# Mutations in a minibinder against a Bacteroidota N-acetyltransferase

Target, an N-acetyltransferase from Bacteroidota (possibly one domain of it): MQFEELHTDRLILRKLTPEAYDYIFSTMDDAEIMELFGLSIEEQLEKEKNKYINGMTTFSITFANFLLIDRETGKTIGGCGYHTWVPLHRRAEIGYDLKHEEYKRKGLMTEAVAAVLDYGFKRMGLHRVEAIAADYNEPSIRIINKFGFTFEGTLRGHYNVEGVMEDSVMYSLLEHEYKKL

Starting binder, 94 residues: MFDVKITEEQKEEAIKVVKEKIEKMKDHPNAGAWFQSLYADQPEDPELKIKHLEVLLDFAKKSGRKEKLDFGGEKVSFEDLIKAIENQLKILKK

The two are predicted to dock like this:
């Protein structure tokens, strides 16, 4: 099987499709799976196995989830993709994460988000992409602002983070705004 | 002609690929997730996108499937997907 991939200057974005999951879990051993997903402990591996066994119908299954692979090392360094996708209203929320501090602040996530935004507007038929971050998450907010998202407001008491109710900030980017970039 | 993007042969091949993927997914235990994946992978070219969506729409209407699919926290029925595809085609064909 050949994975579907997006390509940037420094990254390969490997798409996690149902076909990809079937291939991975039918042909690879635990060590290979952990390396592919960039996992470091067995608990993380068991979570991925559970997603697959449950038919990929859980919240963590999104159609456009991409593993971020560093071209120089071949290592999986994070993820970027969409969730909360509402096809009737042509909107979804973009999410991203880097696994290791050594890859942060090098513009890698900006590079990944650019490719995934392009995919969402051009390949998923999105009109509106939403981005939600904790109000103190300055690195995430800087990326959001680089792409010209519009601030829409503060979602008060939005998340329970280890017993503390935290605010989030909501941003959005519309298809016609993206096309002007 | 400098910018002929899509030939009739390319259109035929794109349709064939989508139909082949649909045939494979009918035997899959999680055919719904496969349909979601195909819907998420629309071609960028408007003419190919229209044909891709038309193939998916035809399958969705003829399949009779009633389950709701998890679109990353949203429960989306095949009825809702049909409406979404029809609305998108209307925009593309204007």
């Amino acid at each position: 099987m050949q994975f579907e991939e997006l390509h940037t200057d420094r990254l390969i974005l490997r798409k996690l499709t149902p076909e990809a999951y079937d291939y991975i879990f039918s042909t690879m051993d635990d060590a290979e799976i952990m390396e592919l997903f960039g996992l470091s402990i067995e608990e993380q591996l068991e979570k991925e196995k559970n997603k697959y066994i449950n038919g990929m119908t859980t919240f963590s299954i999104t159609f456009a989830n991409f593993l971020l692979i560093d071209r120089e090392t071949g290592k999986t360094i994070g993820g970027c993709g969409y969730h909360t996708w509402v096809p009737l209203h042509r909107r979804a929320e973009i999410g991203y994460d880097l696994k290791h501090e050594e890859y942060k602040r090098k513009g890698l996530m900006t590079e990944a988000v650019a490719a995934v935004l392009d995919y969402g507007f051009k390949r998923m038929g999105l009109h509106r992409v939403e981005a939600i971050a904790a109000d103190y998450n300055e690195p995430s907010i800087r990326i959001i602002n680089k792409f010209g998202f519009t601030f829409e407001g503060t979602l008060r008491g939005h998340y329970n983070v280890e017993g503390v109710m935290e605010d989030s900030v909501m941003y959005s980017l519309l298809e016609h705004e993206y096309k002007k970039l | 002609m400098f910018d002929v993007k899509i030939t009739e042969e390319q259109k035929e091949e794109a349709i064939k690929v989508v139909k082949e993927k649909i045939e494979k997914m009918k035997d899959h235990p999680n055919a719904g997730a496969w349909f979601q994946s195909l819907y998420a992978d629309q071609p960028e070219d408007p003419e190919l996108k229209i044909k891709h969506l038309e193939v998916l729409l035809d399958f969705a209407k003829k399949s009779g499937r009633k389950e709701k699919l998890d679109f990353g926290g949203e429960k989306v029925s095949f009825e809702d997907l049909i409406k979404a595809i029809e609305n998108q085609l209307k925009i593309l064909k204007k």

In the starting complex, the binder's second helix lay across target P18, E19, F63 and W85. The loop after it met target K15, K122 and R123, while a later loop, strand and helix gathered around target T84 to P87. All structures and binding outcomes here came from computational prediction, and none was measured experimentally.

## Variant 1: A33->V and Q42->L

Binder A33, in helix 2, touched target P18. Binder Q42, in the following loop, rested against target R123 and hydrogen-bonded to it through the backbone. The variant was predicted to bind more tightly than the starting design and became the current lead.

V33 reached target M56, T57 and T62 as well as P18, and L42 preserved the contacts with R123. Elsewhere, binder N30 met target G55, while binder E74 drew back from target W85. Valine probably filled space that alanine had left open, although neither mutation was tested alone.

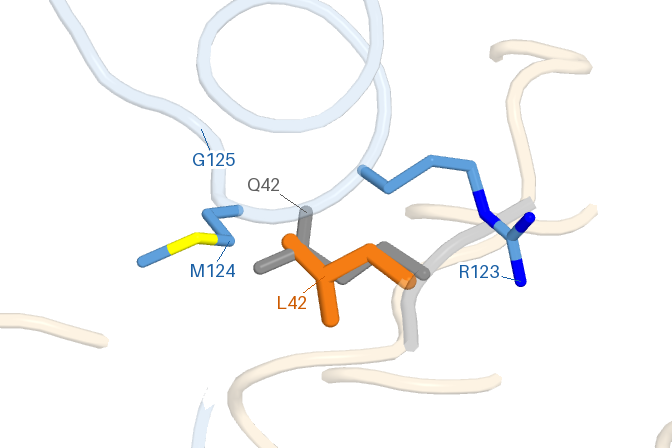
Q42->L beside target R123, M124 and G125, with the old side chain in gray, the new one in orange and target residues in blue. Only one of the repeated predictions is pictured each time, with dashes for its possible hydrogen bonds; the text counts only contacts that most of the models share.

## Variant 2: F71->Y and K83->R

Binder loop residue F71 lay against target W85 and P87 and formed backbone hydrogen bonds with T84 and W85. Binder K83, in helix 4, touched target L88. The modelled interface deteriorated, and the pair was dropped.

Y71 kept the ring contacts but lost the bond to T84, and R83 still touched L88. Binder A84 gained contact with target L88, whereas binder V76 lost P87. The added hydroxyl may have shifted a closely fitted loop, but its effect could not be separated from that of the arginine.

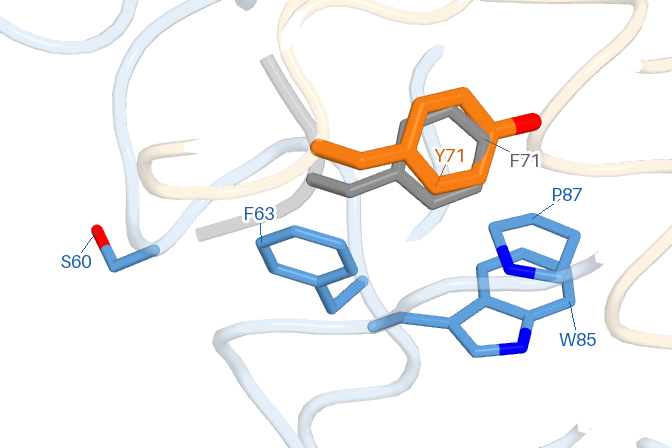
F71->Y with target S60, F63, W85 and P87.

## Variant 3: A40->D

Binder A40, in helix 2, sat against target F63 and W85, with its backbone hydrogen-bonded to target Y119. Aspartate here was predicted to be strongly deleterious and was not kept.

No reliable binding geometry emerged. A carboxylate between aromatic rings would probably shed water without finding a compensating partner, and it would need more room than a methyl group.

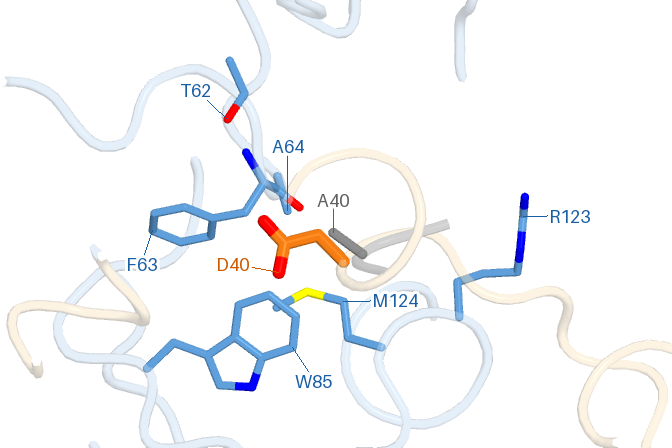
A40->D laid onto the current lead's pose, with target T62, F63, A64, W85, R123 and M124.

## Variant 4: Y39->E and E74->A

Binder Y39, in helix 2, contacted target W85 and P87, and binder loop residue E74 grazed target T84, W85 and V86. Predicted binding was much weaker, so the current lead stood.

The variant could not be placed on the target with confidence. Exchanging an aromatic ring for a charge beside tryptophan and proline was the likelier cause, though E74->A may have contributed.

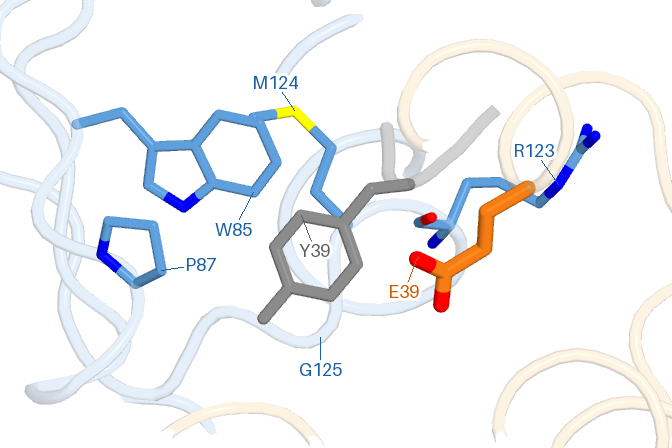
Y39->E superposed on the current lead's pose, near target W85, P87, R123, M124 and G125.

## Variant 5: Q36->D and L81->K

Binder Q36, in helix 2, touched target F63, and binder L81, in helix 4, touched target P87. Together the mutations were predicted to weaken binding and were discarded.

D36 remained against F63, but K81 made no persistent contact. Binder F71 lost its backbone bonds to target T84 and W85, and binder N30 left G55, although binder D80 gained contact with target L88. Removing leucine from the nonpolar cluster around P87 may have loosened the nearby loop, and aspartate may also have suited F63 poorly.

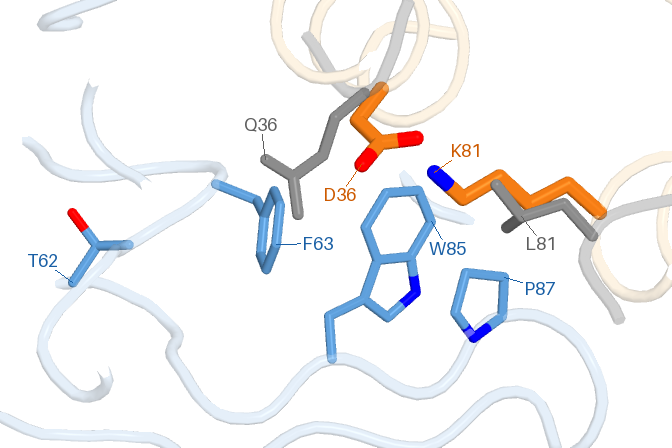
Q36->D and L81->K with target T62, F63, W85 and P87.

## Variant 6: M1->Y and D41->E

Binder M1, at the N-terminus, had no lasting contact with the target. Binder loop residue D41 formed salt bridges with target K15 and R123 and a hydrogen bond with Y119, close to the like-charged target E4. The variant was predicted to bind far more weakly and was set aside.

Its position on the target was uncertain. Glutamate preserved the charge, so its extra length may have misaligned the polar network, although an effect of M1->Y was not excluded.

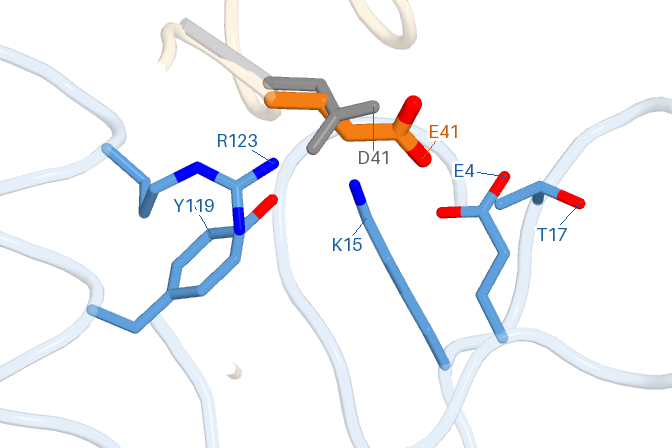
D41->E laid onto the current lead's pose, with target E4, K15, T17, Y119 and R123.

## Variant 7: V33->Q and E44->I

Binder V33 contacted target P18, M56, T57 and T62. Binder loop residue E44 lay along target K122 and R123, near the like-charged D118. The modelled interface deteriorated sharply, and neither mutation was retained.

Q33 touched P18 and G55 but lost M56, T57 and T62, while I44 kept only R123. The longer, polar glutamine may have fitted poorly where valine had nestled. Isoleucine also removed an acid beside basic residues, a cost that may have outweighed any relief from D118.

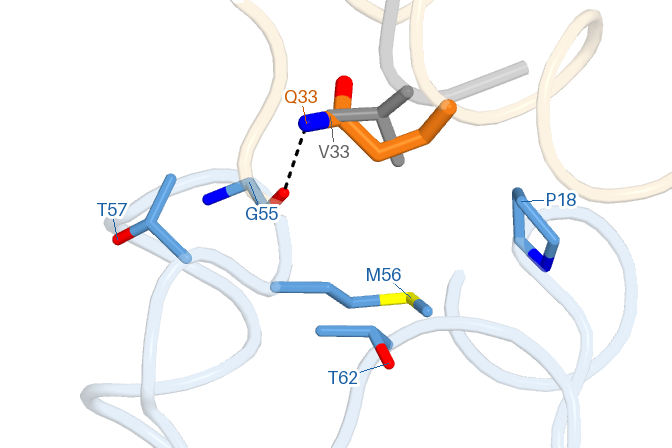
V33->Q with target P18, G55, M56, T57 and T62.

## Variant 8: F71->K and A84->D

Binder F71 covered target W85 and P87 and paired with the backbone of T84 and W85. Binder A84, in helix 4, also touched P87. This combination was predicted to be highly deleterious, leaving the current lead unchanged.

No dependable complex was obtained. Both mutations put charge against a nonpolar patch, and either could have disrupted it.

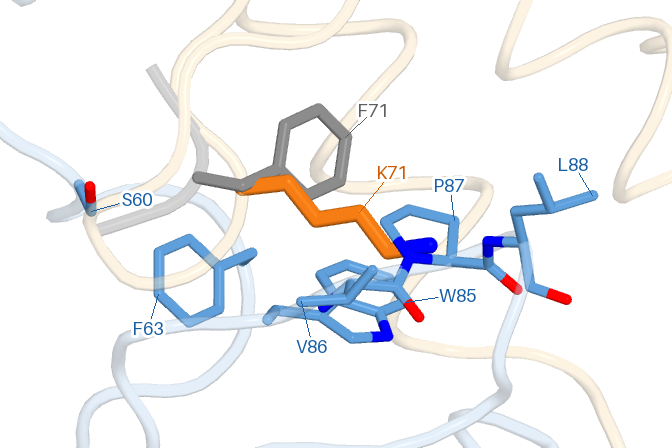
F71->K superposed on the current lead's pose, with target S60, F63, W85, V86, P87 and L88.

## Variant 9: E74->R and N87->G

Binder E74 lightly touched target T84, W85 and V86, and binder N87, in helix 4, brushed target L88. The variant was predicted to bind more weakly and was not carried forward.

R74 lay against T84 and V86 but came close to target R91, and G87 made no consistent contact. Repulsion between the arginines or a helix destabilized by glycine could have accounted for the loss.

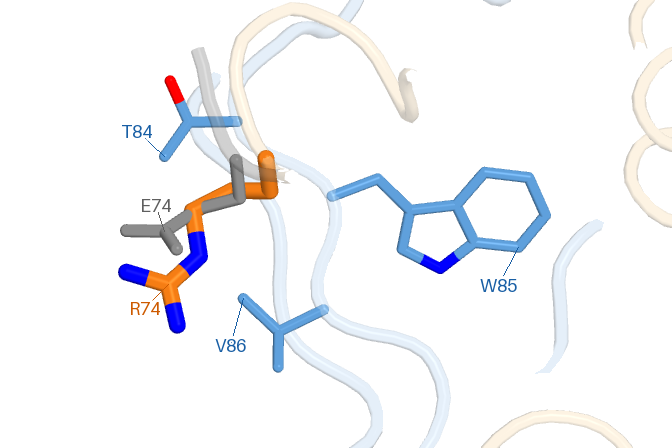
E74->R with target T84, W85 and V86.

## Variant 10: D41->W

Binder D41, the partner of target K15, Y119 and R123, was this time mutated alone. Tryptophan was predicted to weaken binding severely and was rejected.

The prediction did not settle on a trustworthy arrangement. The bulky, neutral ring could not supply salt bridges. Taken with the glutamate variant, this suggested that the site needed both negative charge and a short side chain.

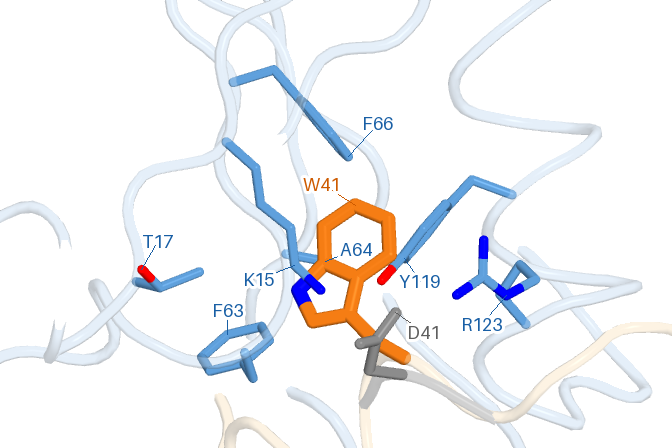
D41->W laid onto the current lead's pose, with target K15, T17, F63, A64, F66, Y119 and R123.

## Variant 11: K49->L

Binder K49, in helix 3, hydrogen-bonded to the backbone of target K122. With leucine in its place, predicted binding fell steeply, and the lysine stayed.

The binding mode could no longer be assigned reliably. A leucine side chain cannot donate a hydrogen bond, so an anchor at this edge of the site was probably lost.

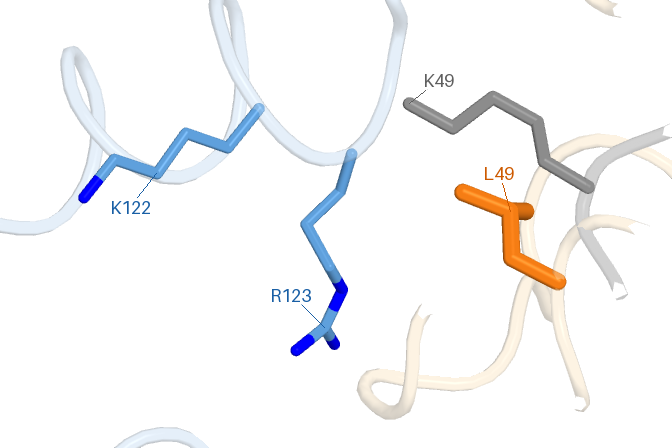
K49->L with target K122 and R123.

## Variant 12: Q36->I, E44->K and G72->N

Binder Q36 touched target F63, binder E44 lay along target K122 and R123, and binder loop residue G72 hydrogen-bonded to target T84 through its backbone. The three mutations were predicted to be strongly deleterious together, and none was kept.

No well-defined complex resulted. Lysine would have placed positive charge beside basic residues, asparagine might have strained the glycine loop, and β-branched isoleucine might have fitted poorly in helix 2. Their contributions remained unresolved.

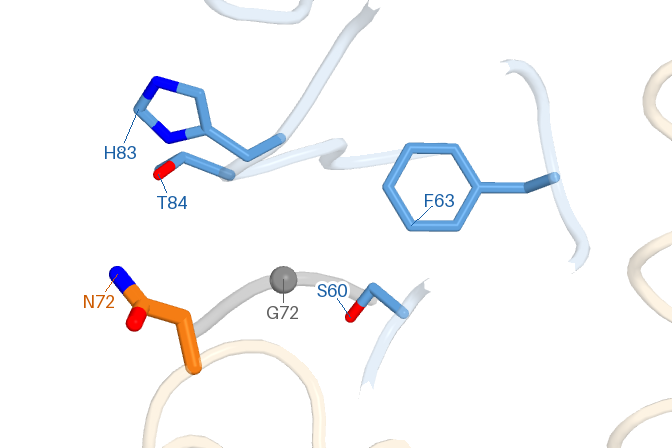
G72->N superposed on the current lead's pose, with target S60, F63, H83 and T84.

## Variant 13: K21->G, A84->L and N87->V

Binder K21, in helix 1, made glancing contact with target E4 and E19. In helix 4, binder A84 touched target P87 and binder N87 grazed target L88. Much weaker binding was predicted, and the current lead remained.

The variant lacked a credible placement on the target. Leucine may have been too large beside P87, consistent with the earlier variant carrying aspartate there. Glycine and valine could also have destabilized their helices.

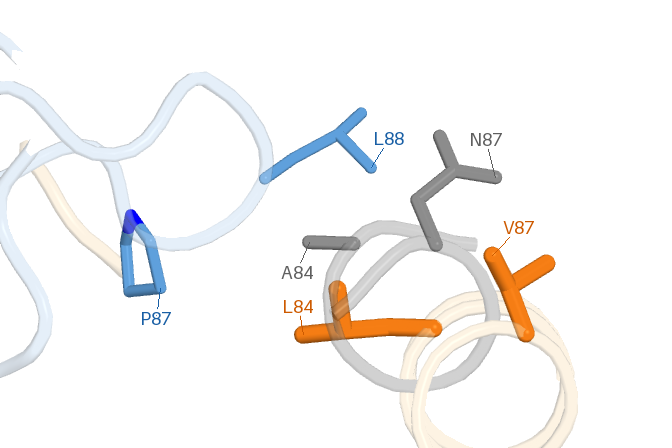
A84->L and N87->V with target P87 and L88.

## Variant 14: W34->Y

Binder W34, in helix 2, rested against target P18 and E19. Tyrosine was predicted to strengthen binding, and this variant became the current lead.

Y34 preserved both contacts and added a hydrogen bond to target D22. The gain probably came from keeping an aromatic face against the proline while bringing a hydroxyl within reach of the carboxylate.

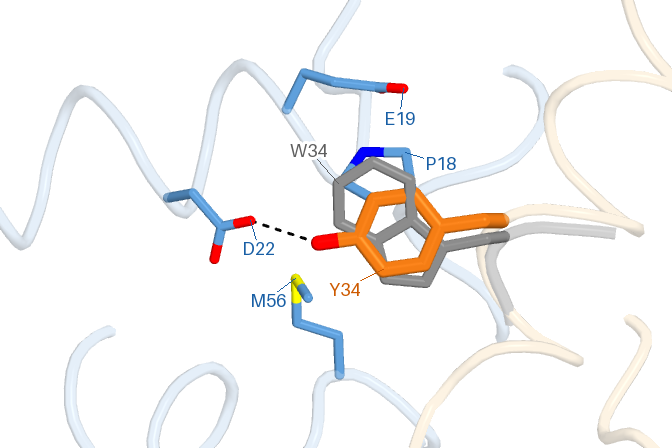
W34->Y with target P18, E19, D22 and M56.

## Variant 15: G72->H

Binder G72 used its backbone to hydrogen-bond with target T84. Histidine was predicted to bind far more weakly, so the glycine was retained.

H72 contacted target S60, F63 and H83 and kept a backbone bond to T84, but the neighbouring binder F71 lost its own bond to that residue. The added contacts evidently did not compensate. As may also have happened with asparagine, a side chain here probably distorted the loop's pairing with the target.

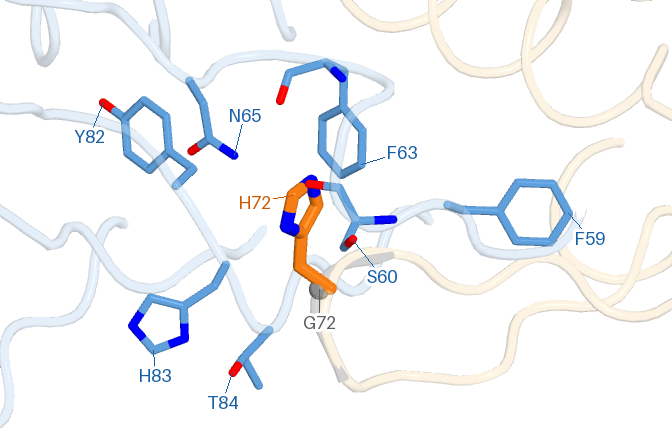
G72->H with target F59, S60, F63, N65, Y82, H83 and T84.

## Variant 16: K5->E, K83->R and N87->D

Binder K5, in the N-terminal loop, had no stable target contact. In helix 4, binder K83 touched target L88 and binder N87 brushed it. The modelled interface improved, and the variant replaced the current lead.

The mutated positions kept essentially the same contacts. Elsewhere, binder N30 and V33 lay against target T57 and binder Q36 hydrogen-bonded to target S60, while binder D41 lost its salt bridge with K15. Local contacts did not explain the gain. R83 and D87, a helical turn apart, might have stabilized helix 4, but no mutation could be credited individually, and K83->R had also appeared in the unfavorable variant 2.

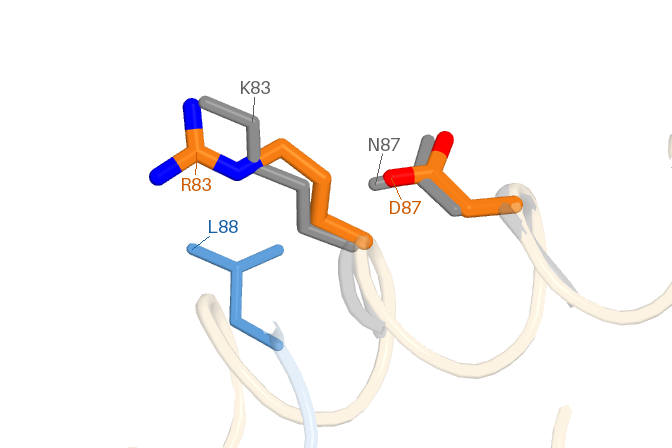
K83->R and N87->D with target L88.

## The final design

Variant 16 was the best design overall and was predicted to bind far more tightly than the start, with a confidently modelled interface. It carried K5->E, A33->V, W34->Y, Q42->L, K83->R and N87->D.

Final binder: MFDVEITEEQKEEAIKVVKEKIEKMKDHPNAGVYFQSLYADLPEDPELKIKHLEVLLDFAKKSGRKEKLDFGGEKVSFEDLIRAIEDQLKILKK

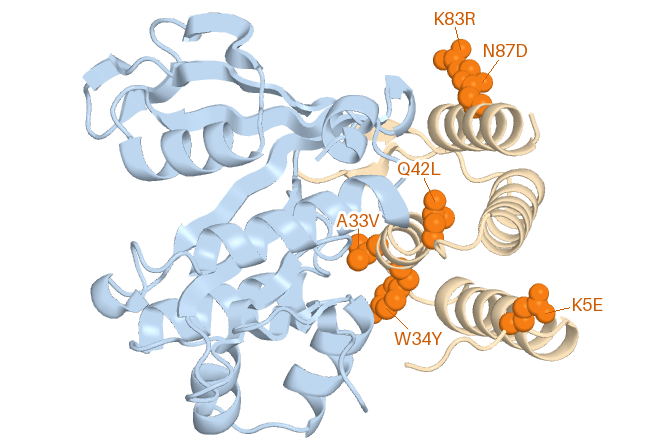
The final complex, with the target in pale blue, the binder in pale orange and side chains that differ from the start as orange spheres.

## What the predictions favored at this site

Around target F63, W85 and P87, the predictions favored a close nonpolar fit: aromatic rings at binder positions 39 and 71, leucine at 81, and small alanines at 40 and 84. Every variant that put a charge at one of these positions was predicted to bind more weakly, although only A40->D was tested alone. Glycine was preferred at binder position 72, where the loop paired with the backbone of target T84.

Near target P18, the favored residues were a compact hydrophobic valine at binder position 33 and a tyrosine at 34 that could reach target D22. Around target Y119, K122 and R123, the models preferred a short acid at binder position 41, a lysine donor at 49 and, less certainly, glutamate at 44. Position 42 hydrogen-bonded through its backbone and accommodated either glutamine or leucine.

The predictions argued against burying charge in the nonpolar patch, enlarging the snugly placed alanines or glycine, and replacing the polar anchors with hydrophobic side chains. More tentatively, they disfavored positive charge at binder positions 44 and 74, which faced basic target residues.